Substitutions in an antibody Fv modelled against a Bradyrhizobium ACT domain-containing protein

Target, an ACT domain-containing protein from Bradyrhizobium sp. AS23.2: MADKELELNGAVANAIDGAVRLLGDIERFGLRLASLRLQASEGAAAEIFVSLAVPADCDPEQLRSRFARHCAVLSLRLDRVALQ

Starting Fv: VH: QVQLVQSGAEVKKPGSSVKVSCKASGGTFNDYIISWVRQAPGQGLEWMGWISTIHGYTNYAQKFQGRVIITADESSNTAYMELNSLKSEDTAVYYCAKMDRESLIYPDPDDVKIEIIWGQGTMVTVSS VL: DIVLTQTPLSLPVSLGDQASISCRSSQSVLSGNSYSFFHWYLQKPGQSPKLLIYKVSNRASGVPDRFSGSGSGTDFTLKISRVEAEDLGVYFCSQLTPTLRTTFGAGTKLELK

In silico complex, binder last:
Amino acid sequence: MADKELELNGAVANAIDGAVRLLGDIERFGLRLASLRLQASEGAAAEIFVSLAVPADCDPEQLRSRFARHCAVLSLRLDRVALQ
Amino acid sequence: QVQLVQSGAEVKKPGSSVKVSCKASGGTFNDYIISWVRQAPGQGLEWMGWISTIHGYTNYAQKFQGRVIITADESSNTAYMELNSLKSEDTAVYYCAKMDRESLIYPDPDDVKIEIIWGQGTMVTVSS
Amino acid sequence: DIVLTQTPLSLPVSLGDQASISCRSSQSVLSGNSYSFFHWYLQKPGQSPKLLIYKVSNRASGVPDRFSGSGSGTDFTLKISRVEAEDLGVYFCSQLTPTLRTTFGAGTKLELK
Repeated sequence: MADKELELNGAVANAIDGAVRLLGDIERFGLRLASLRLQASEGAAAEIFVSLAVPADCDPEQLRSRFARHCAVLSLRLDRVALQ
Repeated sequence: QVQLVQSGAEVKKPGSSVKVSCKASGGTFNDYIISWVRQAPGQGLEWMGWISTIHGYTNYAQKFQGRVIITADESSNTAYMELNSLKSEDTAVYYCAKMDRESLIYPDPDDVKIEIIWGQGTMVTVSS
Repeated sequence: DIVLTQTPLSLPVSLGDQASISCRSSQSVLSGNSYSFFHWYLQKPGQSPKLLIYKVSNRASGVPDRFSGSGSGTDFTLKISRVEAEDLGVYFCSQLTPTLRTTFGAGTKLELK
């Protein structure tokens, strides 16, 4: 099946804790990370920008919701979904 | 339907500390952003910081960094704001306000309406 | 942090007038429309502020349709098509960064002439 490309953008309350938790889930779910960028803000918080390749039958909203459940995530939105 | 009830008015001396409570009722406390905002008499609104009730991480306005401590107790549905080293210019009404984290994680405002609920305010008077 | 400049600071009106309040932001945070956390509040005398307009143009629950918000980039406007006595008070604009750091405008007092 062709992969989907997902762009997930948002913010985390703590840059390191948030990044580690998201990367842990990406690894645990067997997803392919295309890119990850953190933009530091004042304090420990940061904006986070993630691009993933996922199986075509993956529900992007279910995945976003699963990632957003982590306590370090302040917000996470699905900015783009594209077939590759 | 969620209501925020704050602790009562306080009179403090310069150099002391105050701890204001903000109790949520009518819903769960475990997925809110609680912000603290103050208003000096006859003045505008000044943001002090927020806490995420689910993970306890905080973010403080630069002006209050080092003087403010915001905490939350999930078991009692209560958030707290402690302001240390009080000065007369800290005399103000202190408000808590809450926003559901869910309203932040959906991209379309038509999918989730934002509700921002404010407590009734707590007057803190700092006088020598 | 963001600075919000709100004009005018005092707006005398007669009941039934149209009213317009402007708020200018020192920087744009409209990265994607759905995450534009620009809000308007009304604070009546002796009360807590209450949310009036959220995400630039969306009326909060119970807010009459005579209130409208608009804007983009750094320039935002609140309009009241026909001022009623219950609309009097102080209006604040507010903007949040993506990490929810919050700024308020200085306020606009809507008052009778």

The site spans target loops (A13–N14, S41–A45, H70–V73), neighbouring strands and helical residues including D17, R64 and A68. Numbering is sequential along each chain, and antibody residues are marked heavy-chain or light-chain. All structures and outcomes here are predictions, and no binding measurement contributes to them. Each round is built on and compared with the baseline, the best design up to that point.

Round 1 combines heavy-chain Y57I with light-chain S31I and underperforms the baseline by a wide margin in silico. In CDR-H2, Y57 lies against target A13, N14, D17 and A72 and hydrogen-bonds to D17, whereas S31 in CDR-L1 only grazes target R77. The variant cannot be placed reliably. Losing the tyrosine's ring and hydroxyl is the likelier cause, although the pair does not isolate it.

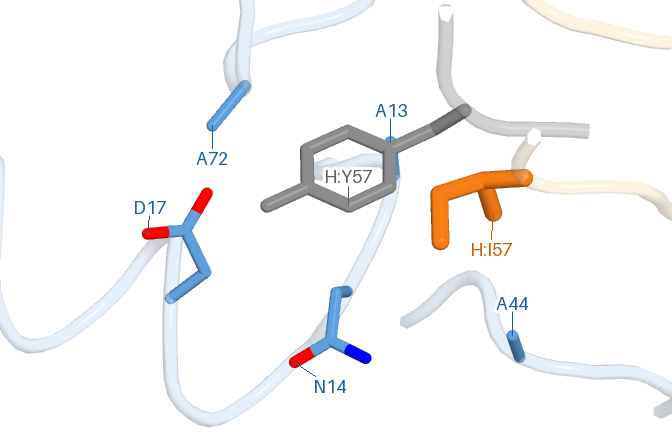
Heavy-chain Y57I, with the old side chain in gray, the new in orange and target A13, N14, D17, A44 and A72 in blue. Here and below, any dashes link polar atoms that lie close in one sampled model; the description keeps to bonds found in a majority of the models.

In round 2, heavy-chain I105M with light-chain P98L underperforms. I105 in CDR-H3 contacts target A68 and S75 and makes a backbone hydrogen bond to target R64; methionine retains only A68. In CDR-L3, leucine meets target E47 as proline did. The branched isoleucine may seat its loop better than flexible methionine, but either substitution could contribute.

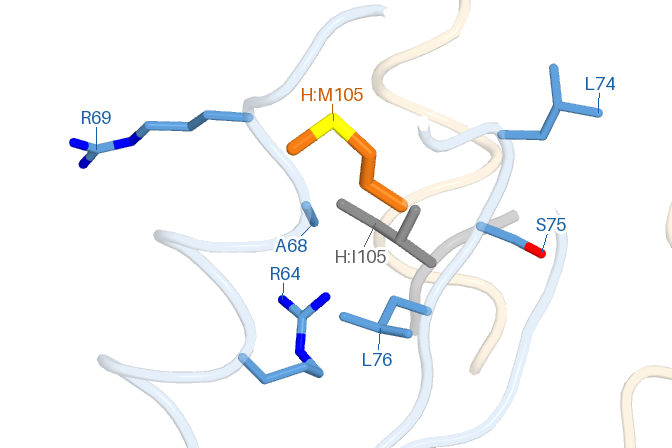
Heavy-chain I105M with target R64, A68 and S75.

Light-chain Y35D and R101H, tested together in round 3, also underperform. Aspartate gives up the contact of Y35 (CDR-L1) with target R77, despite its complementary charge. Histidine, shorter than arginine and mostly neutral, scarcely reaches target E42 from CDR-L3. The hydrogen bond from heavy-chain N59 to that glutamate's backbone disappears too.

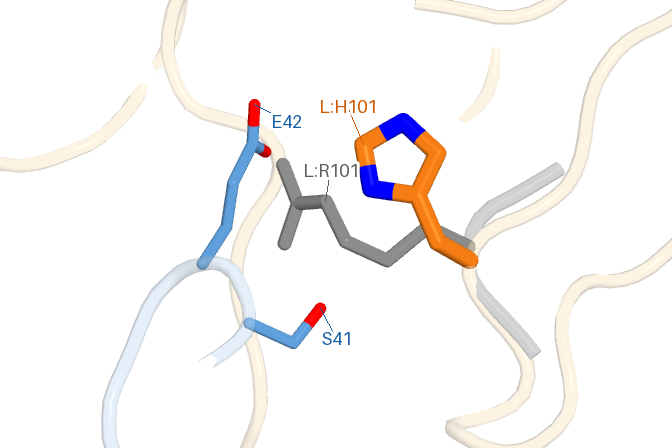
Light-chain R101H beside target S41 and E42.

Round 4 makes heavy-chain Y57F alone, and it underperforms. The ring still covers target A13, N14, D17 and A72, but without a hydroxyl it cannot hydrogen-bond to D17. That bond therefore appears useful, and a new one from heavy-chain R101 to the target R69 backbone does not compensate.

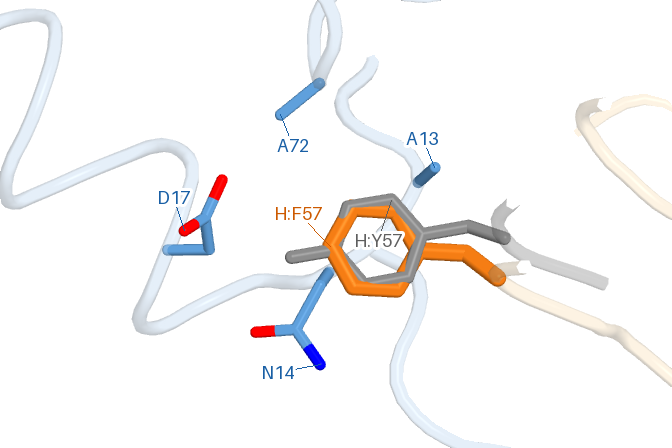
Heavy-chain Y57F with target A13, N14, D17 and A72.

Heavy-chain Y57N, in round 5, underperforms severely. The tyrosine's contacts give way to an uncertain binding mode. Asparagine can donate a hydrogen bond, but probably lacks the reach for target D17 and the breadth to cover target A13 and A72. The milder loss with phenylalanine suggests that the ring holds this region together and the hydroxyl adds to it.

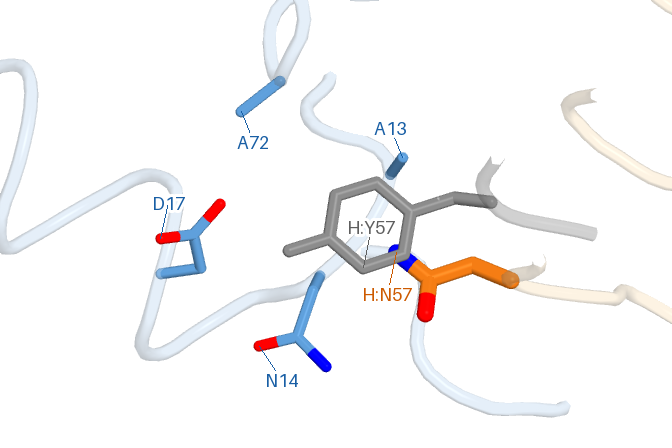
Heavy-chain Y57N with target A13, N14, D17 and A72.

With light-chain T99N, round 6 heavily underperforms. T99 in CDR-L3 hydrogen-bonds to target S41 and nestles against target A45 and A46, while the variant has no dependable placement. Asparagine is polar too, but its longer, planar side chain may not fit where a compact, branched one does.

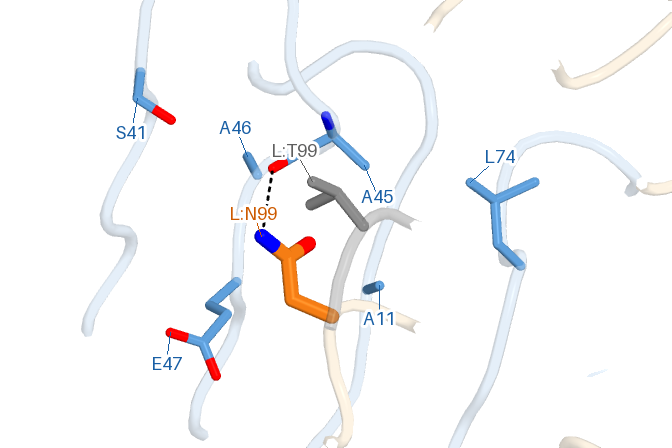
Light-chain T99N near target S41, A45 and A46.

Round 7 pairs heavy-chain L104V with light-chain T99S and greatly underperforms. L104 in CDR-H3 only brushes target L74 and S75, and the variant's position on the target is unresolved. Serine keeps a hydroxyl for target S41 but lacks threonine's methyl group. Lost packing there is a plausible cause, though the shortened heavy-chain residue may share responsibility.

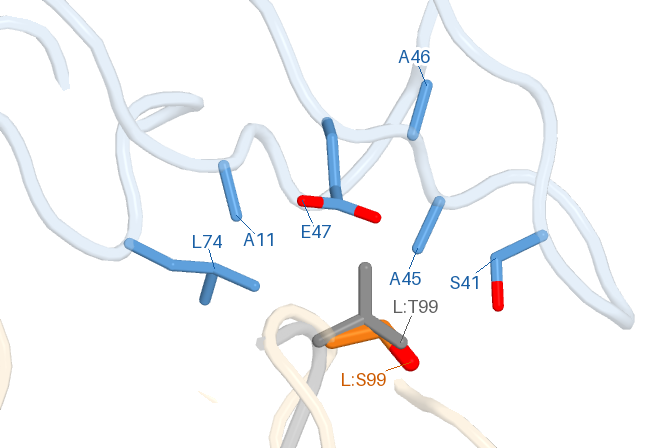
Light-chain T99S, overlaid on the earlier design's pose, with target S41, A45 and A46.

In round 8, heavy-chain Y106W plus light-chain P98K underperforms by far. Beforehand, Y106 in CDR-H3 skims target E61 and R64, and P98 rests against target E47; afterwards, no trustworthy complex emerges. Lysine could in principle pair with E47, but removing proline may loosen CDR-L3, and tryptophan adds bulk. The two effects cannot be separated.

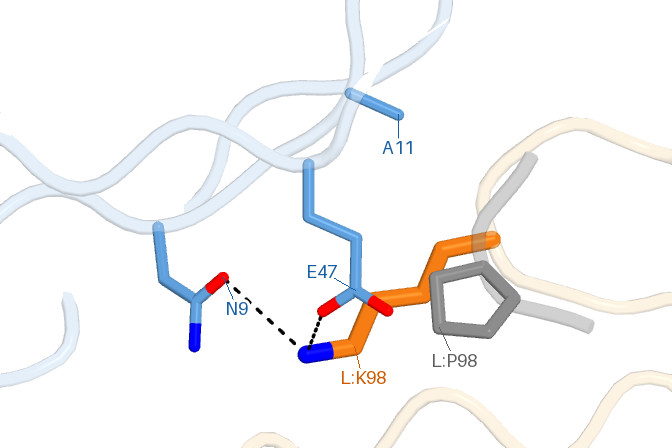
Light-chain P98K with target N9, A11 and E47.

Round 9 introduces heavy-chain S52L, which outperforms the baseline in silico and is carried forward. In CDR-H2, serine only just reaches target C71, whereas leucine lightly touches both C71 and target A13. A larger nonpolar side chain may fill space beside these small residues, though such faint contacts explain the gain only in part.

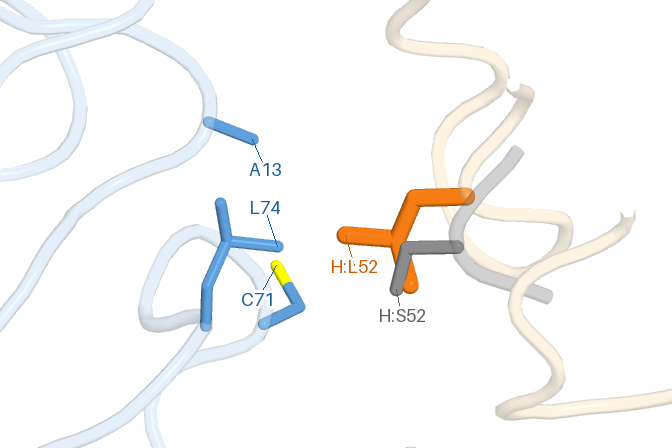
Heavy-chain S52L among target A13, C71 and L74.

Against this new baseline, light-chain R101G in round 10 underperforms sharply. Arginine lies along target E42, and with glycine the complex is no longer modelled with certainty. The substitution removes both reach and positive charge and makes the backbone more flexible, any of which could matter beside this acidic loop residue.

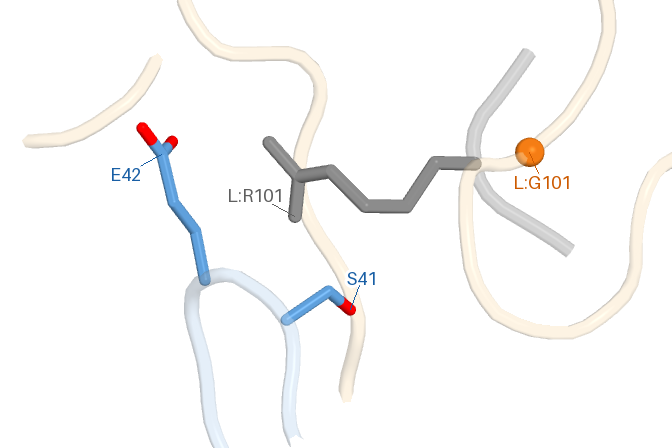
Light-chain R101G beside target S41 and E42.

Heavy-chain S103A with light-chain Y35F performs about level with the baseline in round 11 and is not retained. Neither serine nor alanine at this CDR-H3 position engages the target persistently. Phenylalanine lies against target R77 just as tyrosine does, so this hydroxyl seems dispensable.

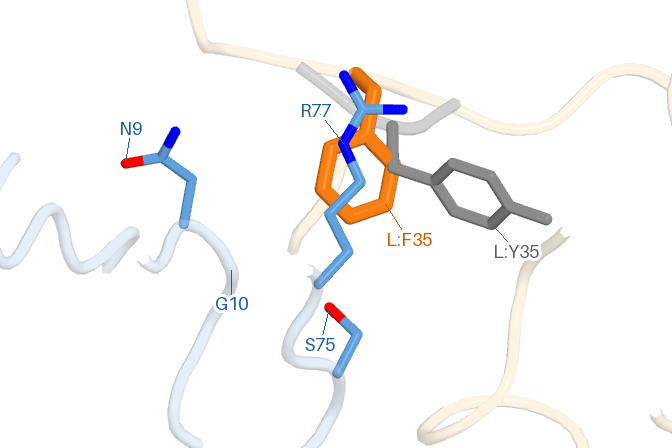
Light-chain Y35F with target N9, G10, S75 and R77.

Round 12, heavy-chain R101L with light-chain P98S, underperforms substantially. From CDR-H3, the arginine hydrogen-bonds to the backbone of target A68, H70 and V73. Leucine cannot make these side-chain bonds and contacts target L74 instead, while heavy-chain I105 loses target A68. The new serine keeps contact with target E47 and adds a hydrogen bond to it. The lost arginine network probably outweighs that addition, although it is not tested alone.

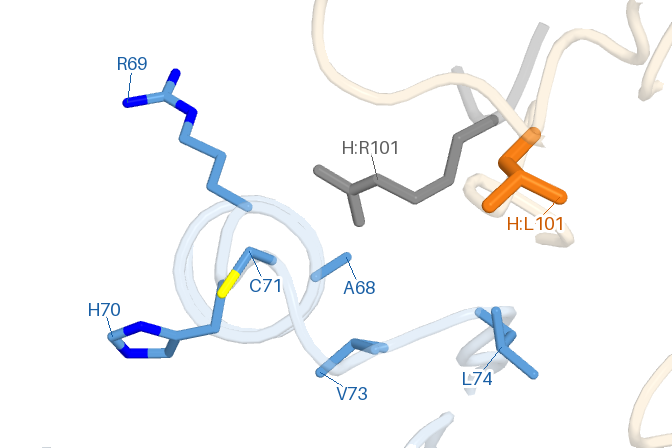
Heavy-chain R101L with target A68, H70, V73 and L74.

In round 13, heavy-chain L104F underperforms. Like leucine, phenylalanine only skirts target L74 and S75, now with a faint touch on target L76. The extra bulk buys no firm packing, and the contacts do not account for the decline.

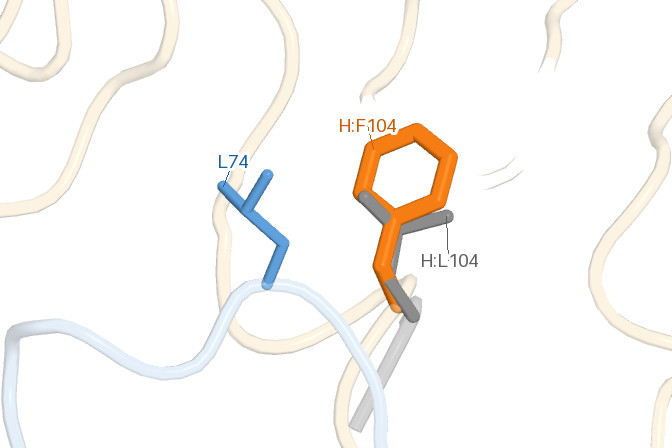
Heavy-chain L104F beside target L74.

Heavy-chain L104R and light-chain T99F together underperform by a large margin in round 14. Arginine trades leucine's marginal contacts for a hydrogen bond to the target V73 backbone. Phenylalanine loses the hydrogen bond to target S41 but spreads onto target A11, E47 and L74, and the backbone of light-chain P98 bonds to target S75. However, the Fv shifts: heavy-chain W50 leaves target A13, and heavy-chain N59 and I105 lose their hydrogen bonds to target E42 and R64. The larger side chains seem to gain local contacts by displacing the wider interface.

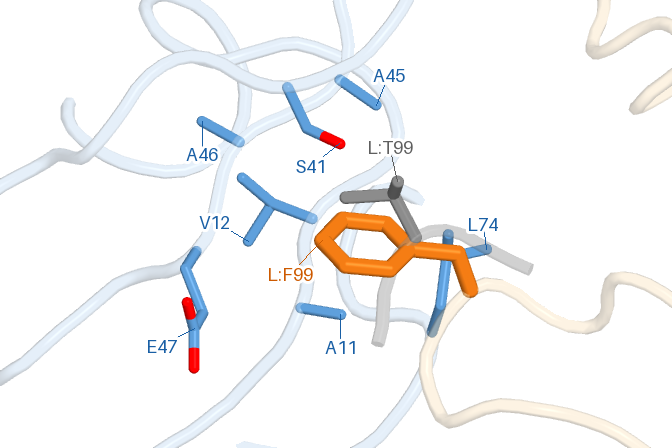
Light-chain T99F with target A11, S41, A45, A46, E47 and L74.

Round 15 tests light-chain S34T, which roughly matches the baseline and is not kept. In CDR-L1, serine lightly touches target E47 and R77, and threonine only R77. The added methyl group apparently matters little at this peripheral position.

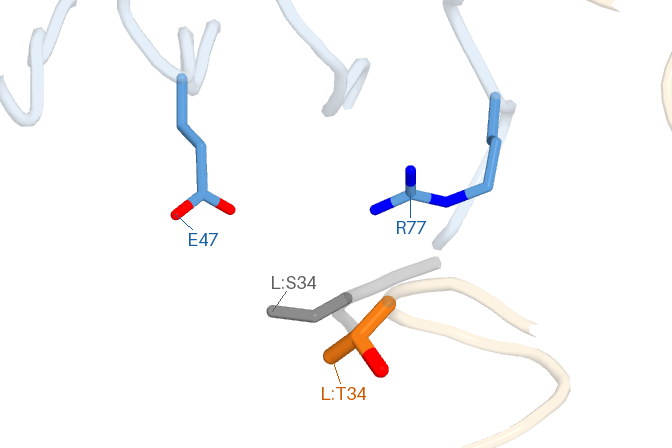
Light-chain S34T near target E47 and R77.

In round 16, heavy-chain Y106K with light-chain Y35L outperforms the baseline in silico, and both are carried forward. Y106, which in this baseline rests on target S65, becomes a lysine that merely grazes target R64. L35 keeps target R77 and adds target N9 and G10, perhaps because leucine fits closer to that strand than a flat ring. Heavy-chain Q62, R101 and P107 gain packing with target E42, C71 and E61, respectively. The improvement cannot be assigned to either substitution alone.

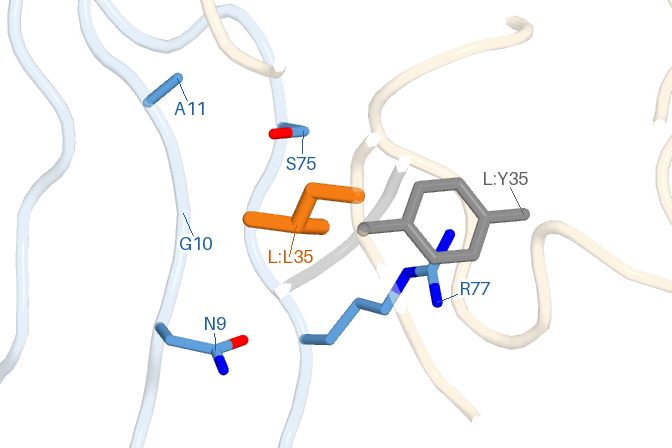
Light-chain Y35L with target N9, G10 and R77.

Round 17 combines heavy-chain P109V with light-chain L35P, performs on a par with the baseline and is not adopted. In CDR-H3, valine loses proline's contact with target R77. The light-chain proline leaves target N9 and G10 and only brushes R77. The contacts do not explain the unchanged outcome, which cautions against treating those of L35 as essential.

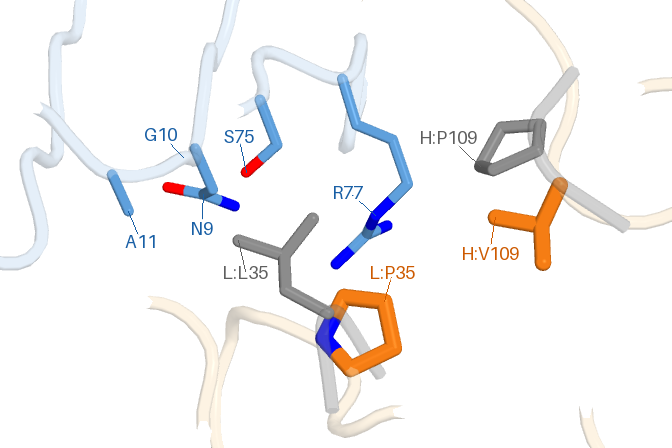
Light-chain L35P and heavy-chain P109V with target N9, G10 and R77.

Heavy-chain W50S, in round 18, underperforms drastically. The CDR-H2 tryptophan lies against target A13 and L74, and the serine variant has no credible placement. A small polar side chain presumably leaves this hydrophobic patch uncovered.

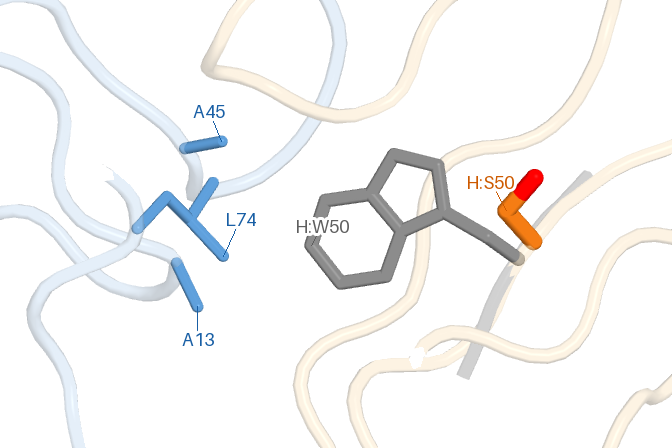
Heavy-chain W50S, overlaid on the earlier design's pose, with target A13, A45 and L74.

The best design is that of round 16, carrying heavy-chain S52L and Y106K and light-chain Y35L. It far outperforms the starting Fv in silico, and its interface is predicted with confidence.

Final Fv: VH: QVQLVQSGAEVKKPGSSVKVSCKASGGTFNDYIISWVRQAPGQGLEWMGWILTIHGYTNYAQKFQGRVIITADESSNTAYMELNSLKSEDTAVYYCAKMDRESLIKPDPDDVKIEIIWGQGTMVTVSS VL: DIVLTQTPLSLPVSLGDQASISCRSSQSVLSGNSLSFFHWYLQKPGQSPKLLIYKVSNRASGVPDRFSGSGSGTDFTLKISRVEAEDLGVYFCSQLTPTLRTTFGAGTKLELK

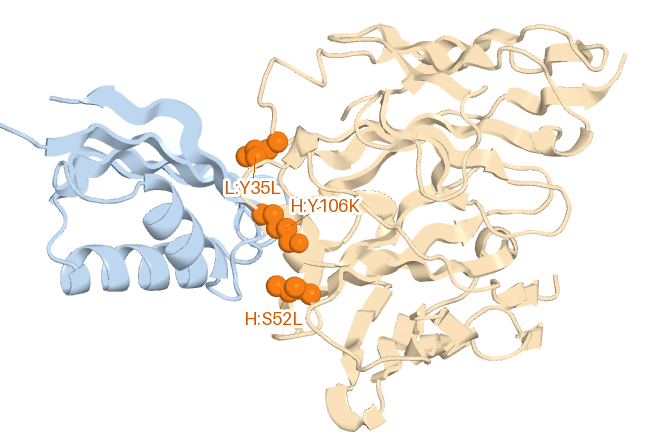
The whole final complex, with the target in pale blue, the Fv in pale orange and side chains that differ from the start as orange spheres.

For this target, the predictions favor an aromatic CDR-H2 surface: heavy-chain W50 over target A13 and L74, and heavy-chain Y57 with both its ring and its hydroxyl for target D17. Nearby, leucine is preferred to serine at heavy-chain 52. Less directly, paired substitutions support heavy-chain R101 as a donor to the target backbone at A68, H70 and V73, with heavy-chain I105 beside it.

On the light chain, the predictions favor R101, which forms a salt bridge with target E42 in the final model, and compact T99 against target A45 and A46. The threonine's hydrogen bond to target S41 is absent from that model, so its shape may be what counts. Light-chain P98 is the cautious choice, since every replacement underperforms, though always with a second substitution. The region facing target R77 appears more tolerant, with the best design pairing leucine at light-chain 35 and lysine at heavy-chain 106. The models argue against shrinking the aromatic or arginine anchors, and against extra bulk at heavy-chain 104 or light-chain 99, even when it brings new contacts.